# Minibinder mutations against a Myxococcia histidine phosphatase family protein

The target is a histidine phosphatase family protein from Myxococcia, possibly a single domain of it. Its site consists of an arginine-rich helical face and neighbouring loops, approached here by a 70-residue, three-helix minibinder. All structures and binding effects described here are computed, not measured.

Target sequence: MEESAPPAPNCELYLVRHAQSEWNASGRWQGQADPPLSPDGRVQASALVARLEAELAGISVTGLVCSDLGRARETAAELGRKFGLIPVSDPELRELDIGEWSGLRRAEIAAQDPELLARFEANDPNARPPGGETRRELRHRARWAIRRIANGDPWGRVLIVSHLGLIRALLPGAEPKNAEFVRVSAADAVTRRLRLESGEEGTGEGPL

Starting binder: SLTTRERFRLYDEAWQREMAAARAELRASGQDGDEEAILDAEDRVDARLTRRLFRAMGLGDDGFLRVLAE

Backbone model:
């Protein structure tokens, strides 16, 4: 007899990609490096508040959680001021650790190890940037964090400010731009099939 | 208490054990070269382990270890 899991919570999530950082603007890969928001990023964070307010249409937000990286914390601070919530930071919501690739442009990474970069861009779940994480590791900690948040607020509506790589690990094919969000239930986010369909990698912004 | 990496290591060890069993079943049925069957097996194993982990989250590290061990 198969063991049944507890029912998934009815927590609704707004997975927000942080606003533009200085390294988004300059095409440098970030991972867990900590560049600040760019000036355009601060404008985006202010504009995000109005878009989320319109999306919520008067429904209360019950929680605000963010990655502990500065670009996510700064973005979350704008939301916290509007919605009257103190952001709770969580290191398990960090972007993929890309190790030695942090701060490099794609061409520099390709010069070091073009085959590993090709595997990584093809979403090989076991490709590991030197000193970093695999996508399997990212997905596991992301699901754990989401389930923990949902268990603490099972009927909640939670704003989660995180990163492109983490959002895509939960939702294959999602491509939010800086300061954009995807609405999803916690139950859906933690059970999403590993292979739904190939999403094309974004161009013009560095991944991760 | 368990770190994030320790939790993943235990999850991955359980995943590899269950995938070894699933691959043996695929071989026995002649499906070990069937990419869709392999992906389906991987999804089933991941779903089972994910449900077990969620069950254990309120039990602390000892509960987590017991659930993964069965």
């Amino acid at each position: 007899m198969e063991e049944s899991a507890p029912p998934a919570p009815n927590c609704e999530l707004y997975l927000v990609r942080h606003a533009q950082s200085e390294w988004n603007a300059s095409g440098r890969w970030q991972g867990q490096a900590d560049p600040p928001l760019s000036p355009d990023g601060r404008v985006q964070a202010s504009a995000l508040v109005a878009r989320l307010e319109a999306e919520l249409a008067g429904i209360s937000v019950t929680g605000l959680v963010c990655s502990d990286l500065g670009r996510a914390r700064e973005t979350a601070a704008e939301l916290g001021r509007k919605f009257g919530l103190i952001p709770v930071s969580d290191p398990e919501l960090r972007e993929l650790d890309i190790g030695e690739w942090s701060g490099l442009r794609r061409a520099e990474i390709a010069a070091q190890d073009p085959e590993l970069l090709a595997r990584f861009e093809a979403n090989d779940p076991n490709a590991r940037p030197p000193g970093g994480e695999t996508r399997r590791e990212l997905r596991h900690r992301a699901r754990w964090a989401i389930r923990r948040i949902a268990n603490g607020d099972p009927w909640g509506r939670v704003l989660i400010v995180s990163h492109l790589g983490l959002i895509r690990a939960l939702l294959p094919g999602a491509e939010p731009k800086n300061a954009e969000f995807v609405r999803v239930s916690a139950a859906d986010a933690v059970t999403r099939r590993l292979r739904l369909e190939s999403g094309e990698e974004g161009t013009g912004e560095g991944p991760l | 208490s368990l770190t994030t990496r320790e939790r993943f290591r235990l999850y991955d060890e359980a995943w590899q054990r269950e995938m070894a069993a699933a691959r043996a079943e695929l071989r026995a049925s002649g499906q070990d070269g069937d990419e869709e069957a392999i992906l389906d097996a991987e999804d089933r194993v991941d779903a089972r382990l994910t449900r077990r982990l969620f069950r254990a989250m309120g039990l602390g590290d000892d509960g987590f270890l017991r659930v993964l061990a069965e």

Mutations are always in the binder, and each mutant is built on and compared with the current lead, initially the starting design.

## The central helical face

The first mutant combines Phe8Tyr and Thr50Asp. Phe8, in helix 1, rests against target Arg136, Glu137 and His140, while Thr50, in helix 2, grazes target Arg143 and Val190. Predicted affinity decreases. Asp50 forms a salt bridge with target Arg147, but the binder shifts, Tyr8 moves toward target Arg141 and Trp144, and binder Thr4 loses its contacts. The added hydroxyl may fit poorly in the original position.

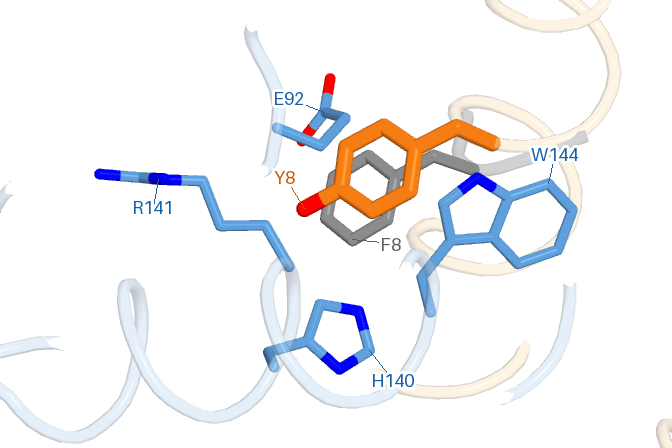
Phe8Tyr near target Glu92, His140, Arg141 and Trp144, with the old side chain gray (overlaid on the new pose), the new one orange and the target blue. Dashes in these pictures mark polar contacts in a single prediction; the text goes by what most predictions agree on, which may be fewer bonds.

Asp43Glu and Asp46Gln alter helix 2 residues that form salt bridges with target Arg193 and Arg143, respectively. This mutant is predicted to bind far worse. It cannot be placed reliably on the target, plausibly because Gln46 lacks the charge that complements Arg143, although the longer Glu43 may contribute.

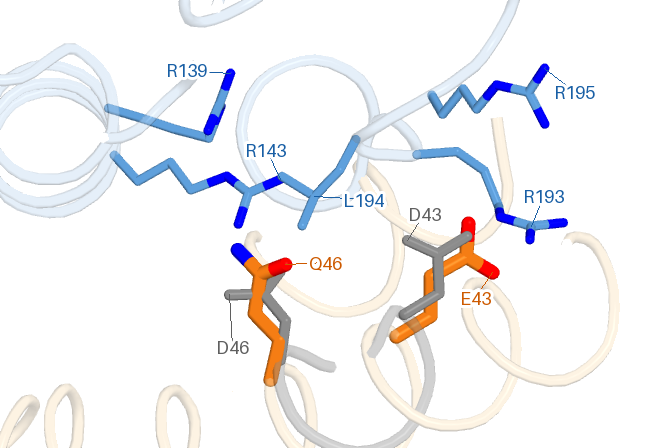
Asp43Glu and Asp46Gln overlaid on the earlier pose, near target Arg143, Arg193 and Leu194.

Next come Arg7Ser, Leu53Phe and Arg55Ser. Arg7 pairs with target Glu92 and, like Leu53, lies against target Trp144, while Arg55 touches target Pro6. Predicted affinity is essentially unchanged, and the mutations are not kept. The binder docks differently, with none of the new residues in stable contact, so the tie does not show that the old contacts are dispensable in the original arrangement.

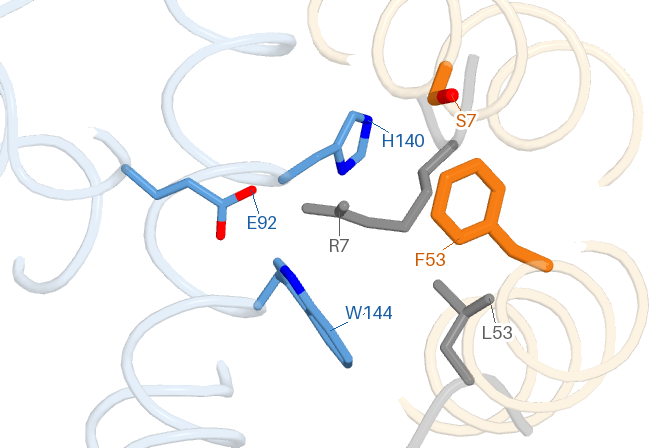
Arg7Ser and Leu53Phe with target Glu92, His140 and Trp144.

Arg7Glu reverses the charge facing target Glu92, and Phe64Tyr adds a hydroxyl to a helix 3 ring that contacts target Trp144. Together they are expected to hurt binding. The binder adopts another orientation in which neither residue holds a contact. Repulsion between Glu7 and Glu92 is one possible cause.

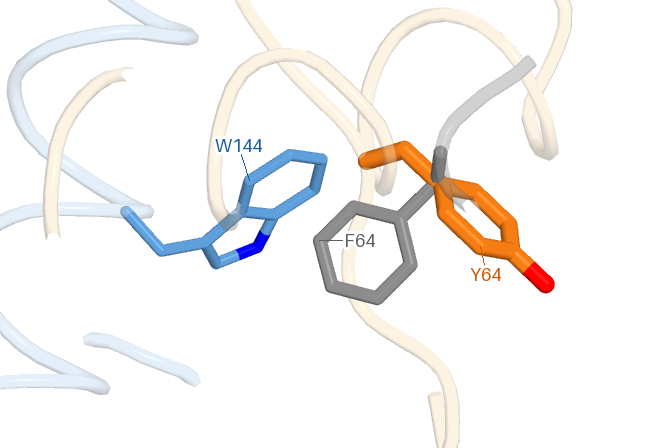
Phe64Tyr with target Trp144.

Phe8Asn replaces the ring lying on target Arg136, Glu137 and His140, while Arg51Gln and Arg55Glu change residues touching target Ala5 and Pro6. The model predicts worse binding. In a shifted pose, Asn8 hydrogen-bonds to target Glu133 and still touches Glu137, Gln51 only brushes target Arg147, and Glu55 has no lasting partner. A small amide probably cannot cover the surface that phenylalanine does.

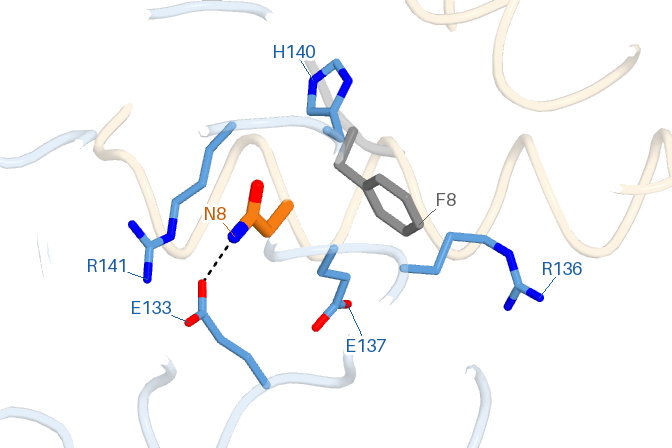
Phe8Asn with target Glu133, Arg136, Glu137, His140 and Arg141.

Thr4Arg is paired with Leu53Met. Thr4 hydrogen-bonds to target Glu92 and touches Arg141, and Leu53 sits on target Trp144. Predicted affinity increases, and this mutant becomes the current lead. Arg4 stays against Glu92 and hydrogen-bonds to the backbone of target Pro91, despite nearby target arginines, while Met53 retains the Trp144 contact. The binder shifts, gaining a hydrogen bond from Arg7 to target His140 and a salt bridge from Glu42 to target Arg192, but losing the one from Glu36 to target Arg195. Longer, flexible side chains may permit a better fit, though neither mutation is tested alone.

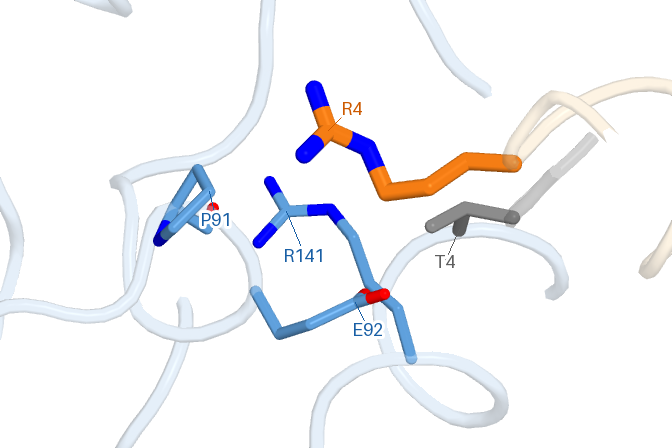
Thr4Arg with target Pro91, Glu92 and Arg141.

## Charged contacts along helices 1 and 2

Glu42Leu and Thr50Val replace polar residues with hydrophobic ones. Glu42 pairs with target Arg192, and Thr50 now contacts target Trp144 and Arg147. Predicted affinity decreases sharply. The binder docks differently, leaving Leu42 without a stable partner and Val50 against target Arg143. Losing an acid beside this basic surface is a likely factor.

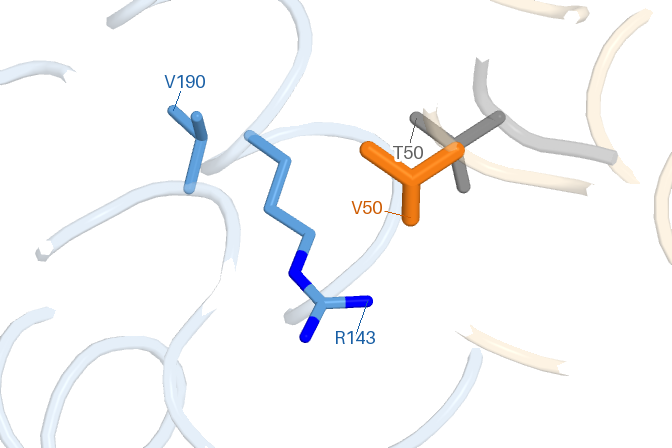
Thr50Val near target Arg143 and Val190, with the old binder overlaid on the new pose.

Asp12Ser and Asp46Gln remove the acids that pair with target Arg136 and with target Arg143 and Arg147, respectively. The combination is expected to hurt greatly. No dependable binding arrangement emerges, as in the earlier Gln46 mutant, suggesting that neutral polar groups cannot replace these salt bridges.

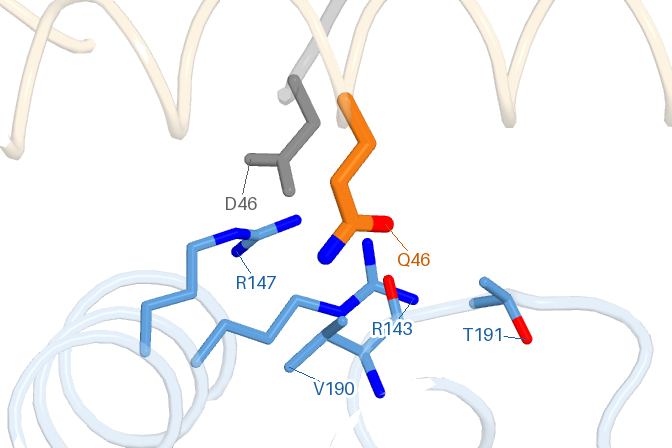
Asp46Gln overlaid on the earlier pose, near target Arg143, Arg147, Val190 and Thr191.

Another mutant carries Arg7Lys, Glu36Asp and Leu65Trp. Arg7 engages target Glu92, His140 and Trp144, Glu36 has no stable contact, and Leu65 leans on target Arg147. It is predicted to bind much worse. The pose shifts, Lys7 and Trp65 find no lasting partners, and Asp36 merely skims target Arg193. Lysine keeps the charge but may miss the contacts of arginine's flat guanidinium group, and tryptophan may be too bulky.

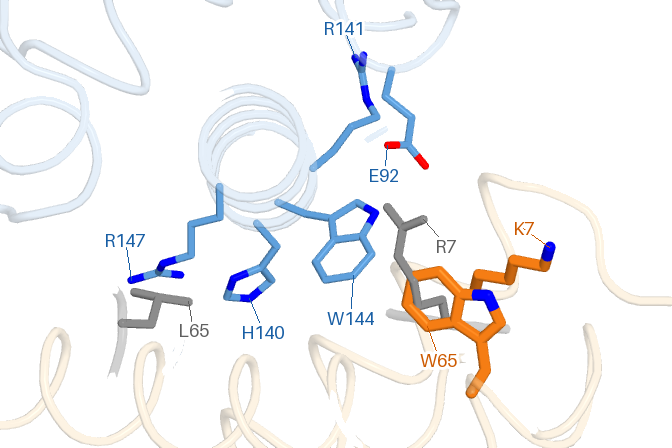
Arg7Lys and Leu65Trp with target Glu92, His140, Arg141, Trp144 and Arg147.

## The target's C-terminal loop and the interface rim

Ile38Val, Asp43Ser and Asp62Ala all shorten side chains. Ile38 has no stable contact, Asp43 touches target Thr191 and hydrogen-bonds to the Arg192 backbone, and Asp62, in a binder loop, grazes target Asn151. The set is expected to help, and it joins Arg4 and Met53 in the current lead. Val38 and Ser43 touch the target's C-terminal loop only lightly, while Ala62 makes a backbone hydrogen bond to Asn151 and rests on target Pro154. Binder Trp15 and Glu35 gain contacts with target Leu194 and Glu197, respectively, although the Glu42–Arg192 and Asp46–Arg147 salt bridges disappear. Smaller side chains may let the loop settle against the binder.

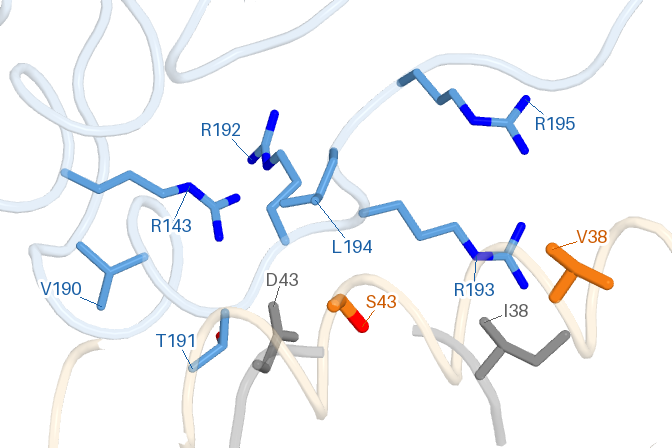
Asp43Ser and Ile38Val beside target Arg143 and the stretch from Val190 to Arg195.

Leu49Phe, in helix 2, and Gly58Asp, in the following loop, change residues with no persistent target contact. A large decrease in predicted affinity follows. The binder is reoriented, with Phe49 still unengaged and Asp58 just reaching target Trp144. The contacts do not explain this result; disturbed packing or loop geometry within the binder is possible.

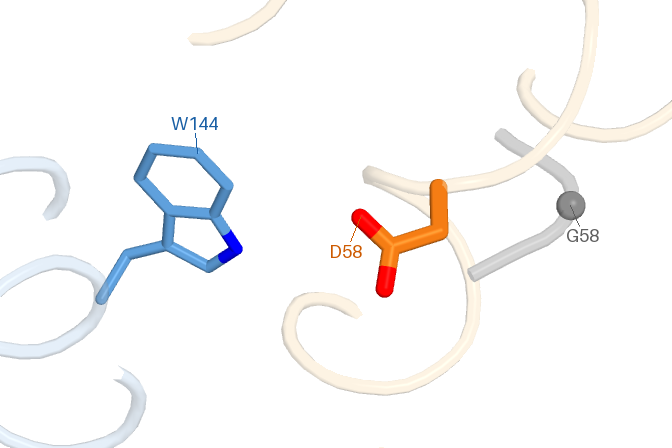
Gly58Asp near target Trp144, with the old binder overlaid on the new pose.

Tyr11Pro, Arg51Pro and Met53Leu affect residues that contact target His140, Arg147 (lightly) and Trp144, respectively. Binding is predicted to be far worse, and no reliable complex is found. Prolines within helices 1 and 2 probably disrupt the fold, whereas leucine at 53 was accommodated in the starting design.

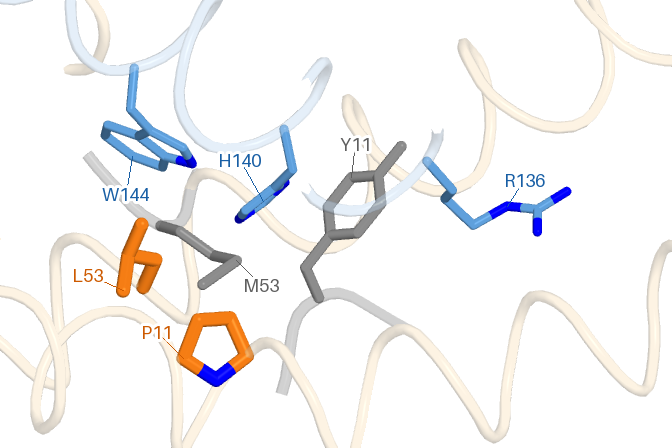
Met53Leu and Tyr11Pro with target Arg136, His140 and Trp144.

Glu35Asp is combined with Arg66Met. Glu35 now forms a salt bridge with target Arg195 and hydrogen-bonds to Ser198, while Arg66 brushes target Pro7 and Pro9. Predicted affinity decreases. Neither replacement holds a contact, and binder Trp15 and Glu36 lose their hold on target Leu194 and Arg193. Aspartate may be too short to secure the loop.

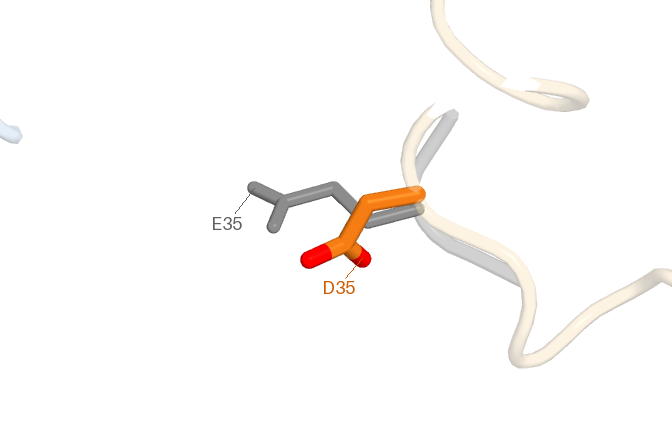
Glu35Asp, with the old binder overlaid on the new pose and no target residue close enough to draw.

Glu35Ala removes the carboxylate that engages target Arg195 and Ser198, and is accompanied by Leu49Phe, at a position without stable contact. This mutant is predicted to bind far worse. It docks differently, and neither new residue engages the target. Loss of the loop contacts is a plausible cause, but Phe49 also appeared in an earlier, similarly poor mutant.

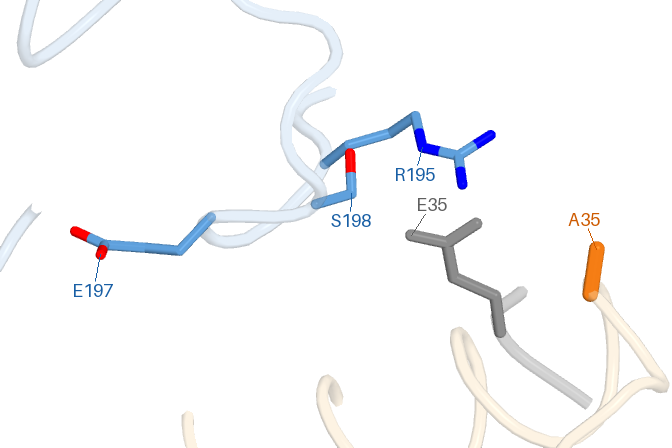
Glu35Ala with target Arg195, Glu197 and Ser198.

Arg7Ile, Asp46Trp and Leu65Gln change residues that contact, in turn, target Glu92, His140 and Trp144; target Arg143 and Leu194; and, faintly, target Arg147. The trio is expected to hurt severely. The mutant has no trustworthy placement, probably because hydrophobic residues replace salt-bridging ones on both long helices.

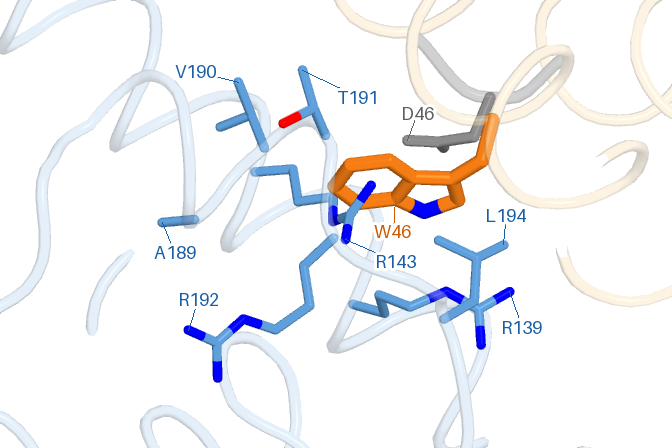
Asp46Trp overlaid on the earlier pose, near target Arg139, Arg143, Val190 and Leu194.

## What the target favors

The best design carries Thr4Arg, Ile38Val, Asp43Ser, Leu53Met and Asp62Ala. It is predicted to bind far better than the start, with a confidently modelled interface.

Final binder: SLTRRERFRLYDEAWQREMAAARAELRASGQDGDEEAVLDAESRVDARLTRRMFRAMGLGDAGFLRVLAE

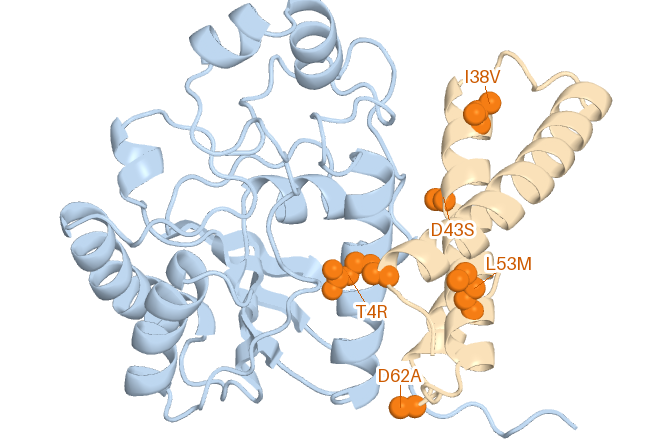
The final complex, with the target pale blue, the binder pale orange and side chains that differ from the start as orange spheres.

Because every mutant combines mutations, preferences at single positions remain inferences. The predictions favor acids facing the target's arginines: binder Asp12 with Arg136, Asp46 with Arg143, Glu36 and Asp40 with Arg193, and the long Glu35 and Glu42 with Arg195. Target Glu92 suits arginines at binder positions 4 and 7.

Between these charges, the models favor binder Phe8 and Tyr11 against target His140, and Thr50, Met53, Phe54 and Met57 around target Trp144. Binder Trp15 covers target Leu194, and Phe64 covers target Val190. Small residues suit positions 38, 43 and 62.

The predictions argue against neutralizing Asp46, shortening Glu35, making position 8 more polar, introducing phenylalanine at 49 or placing prolines within the helices.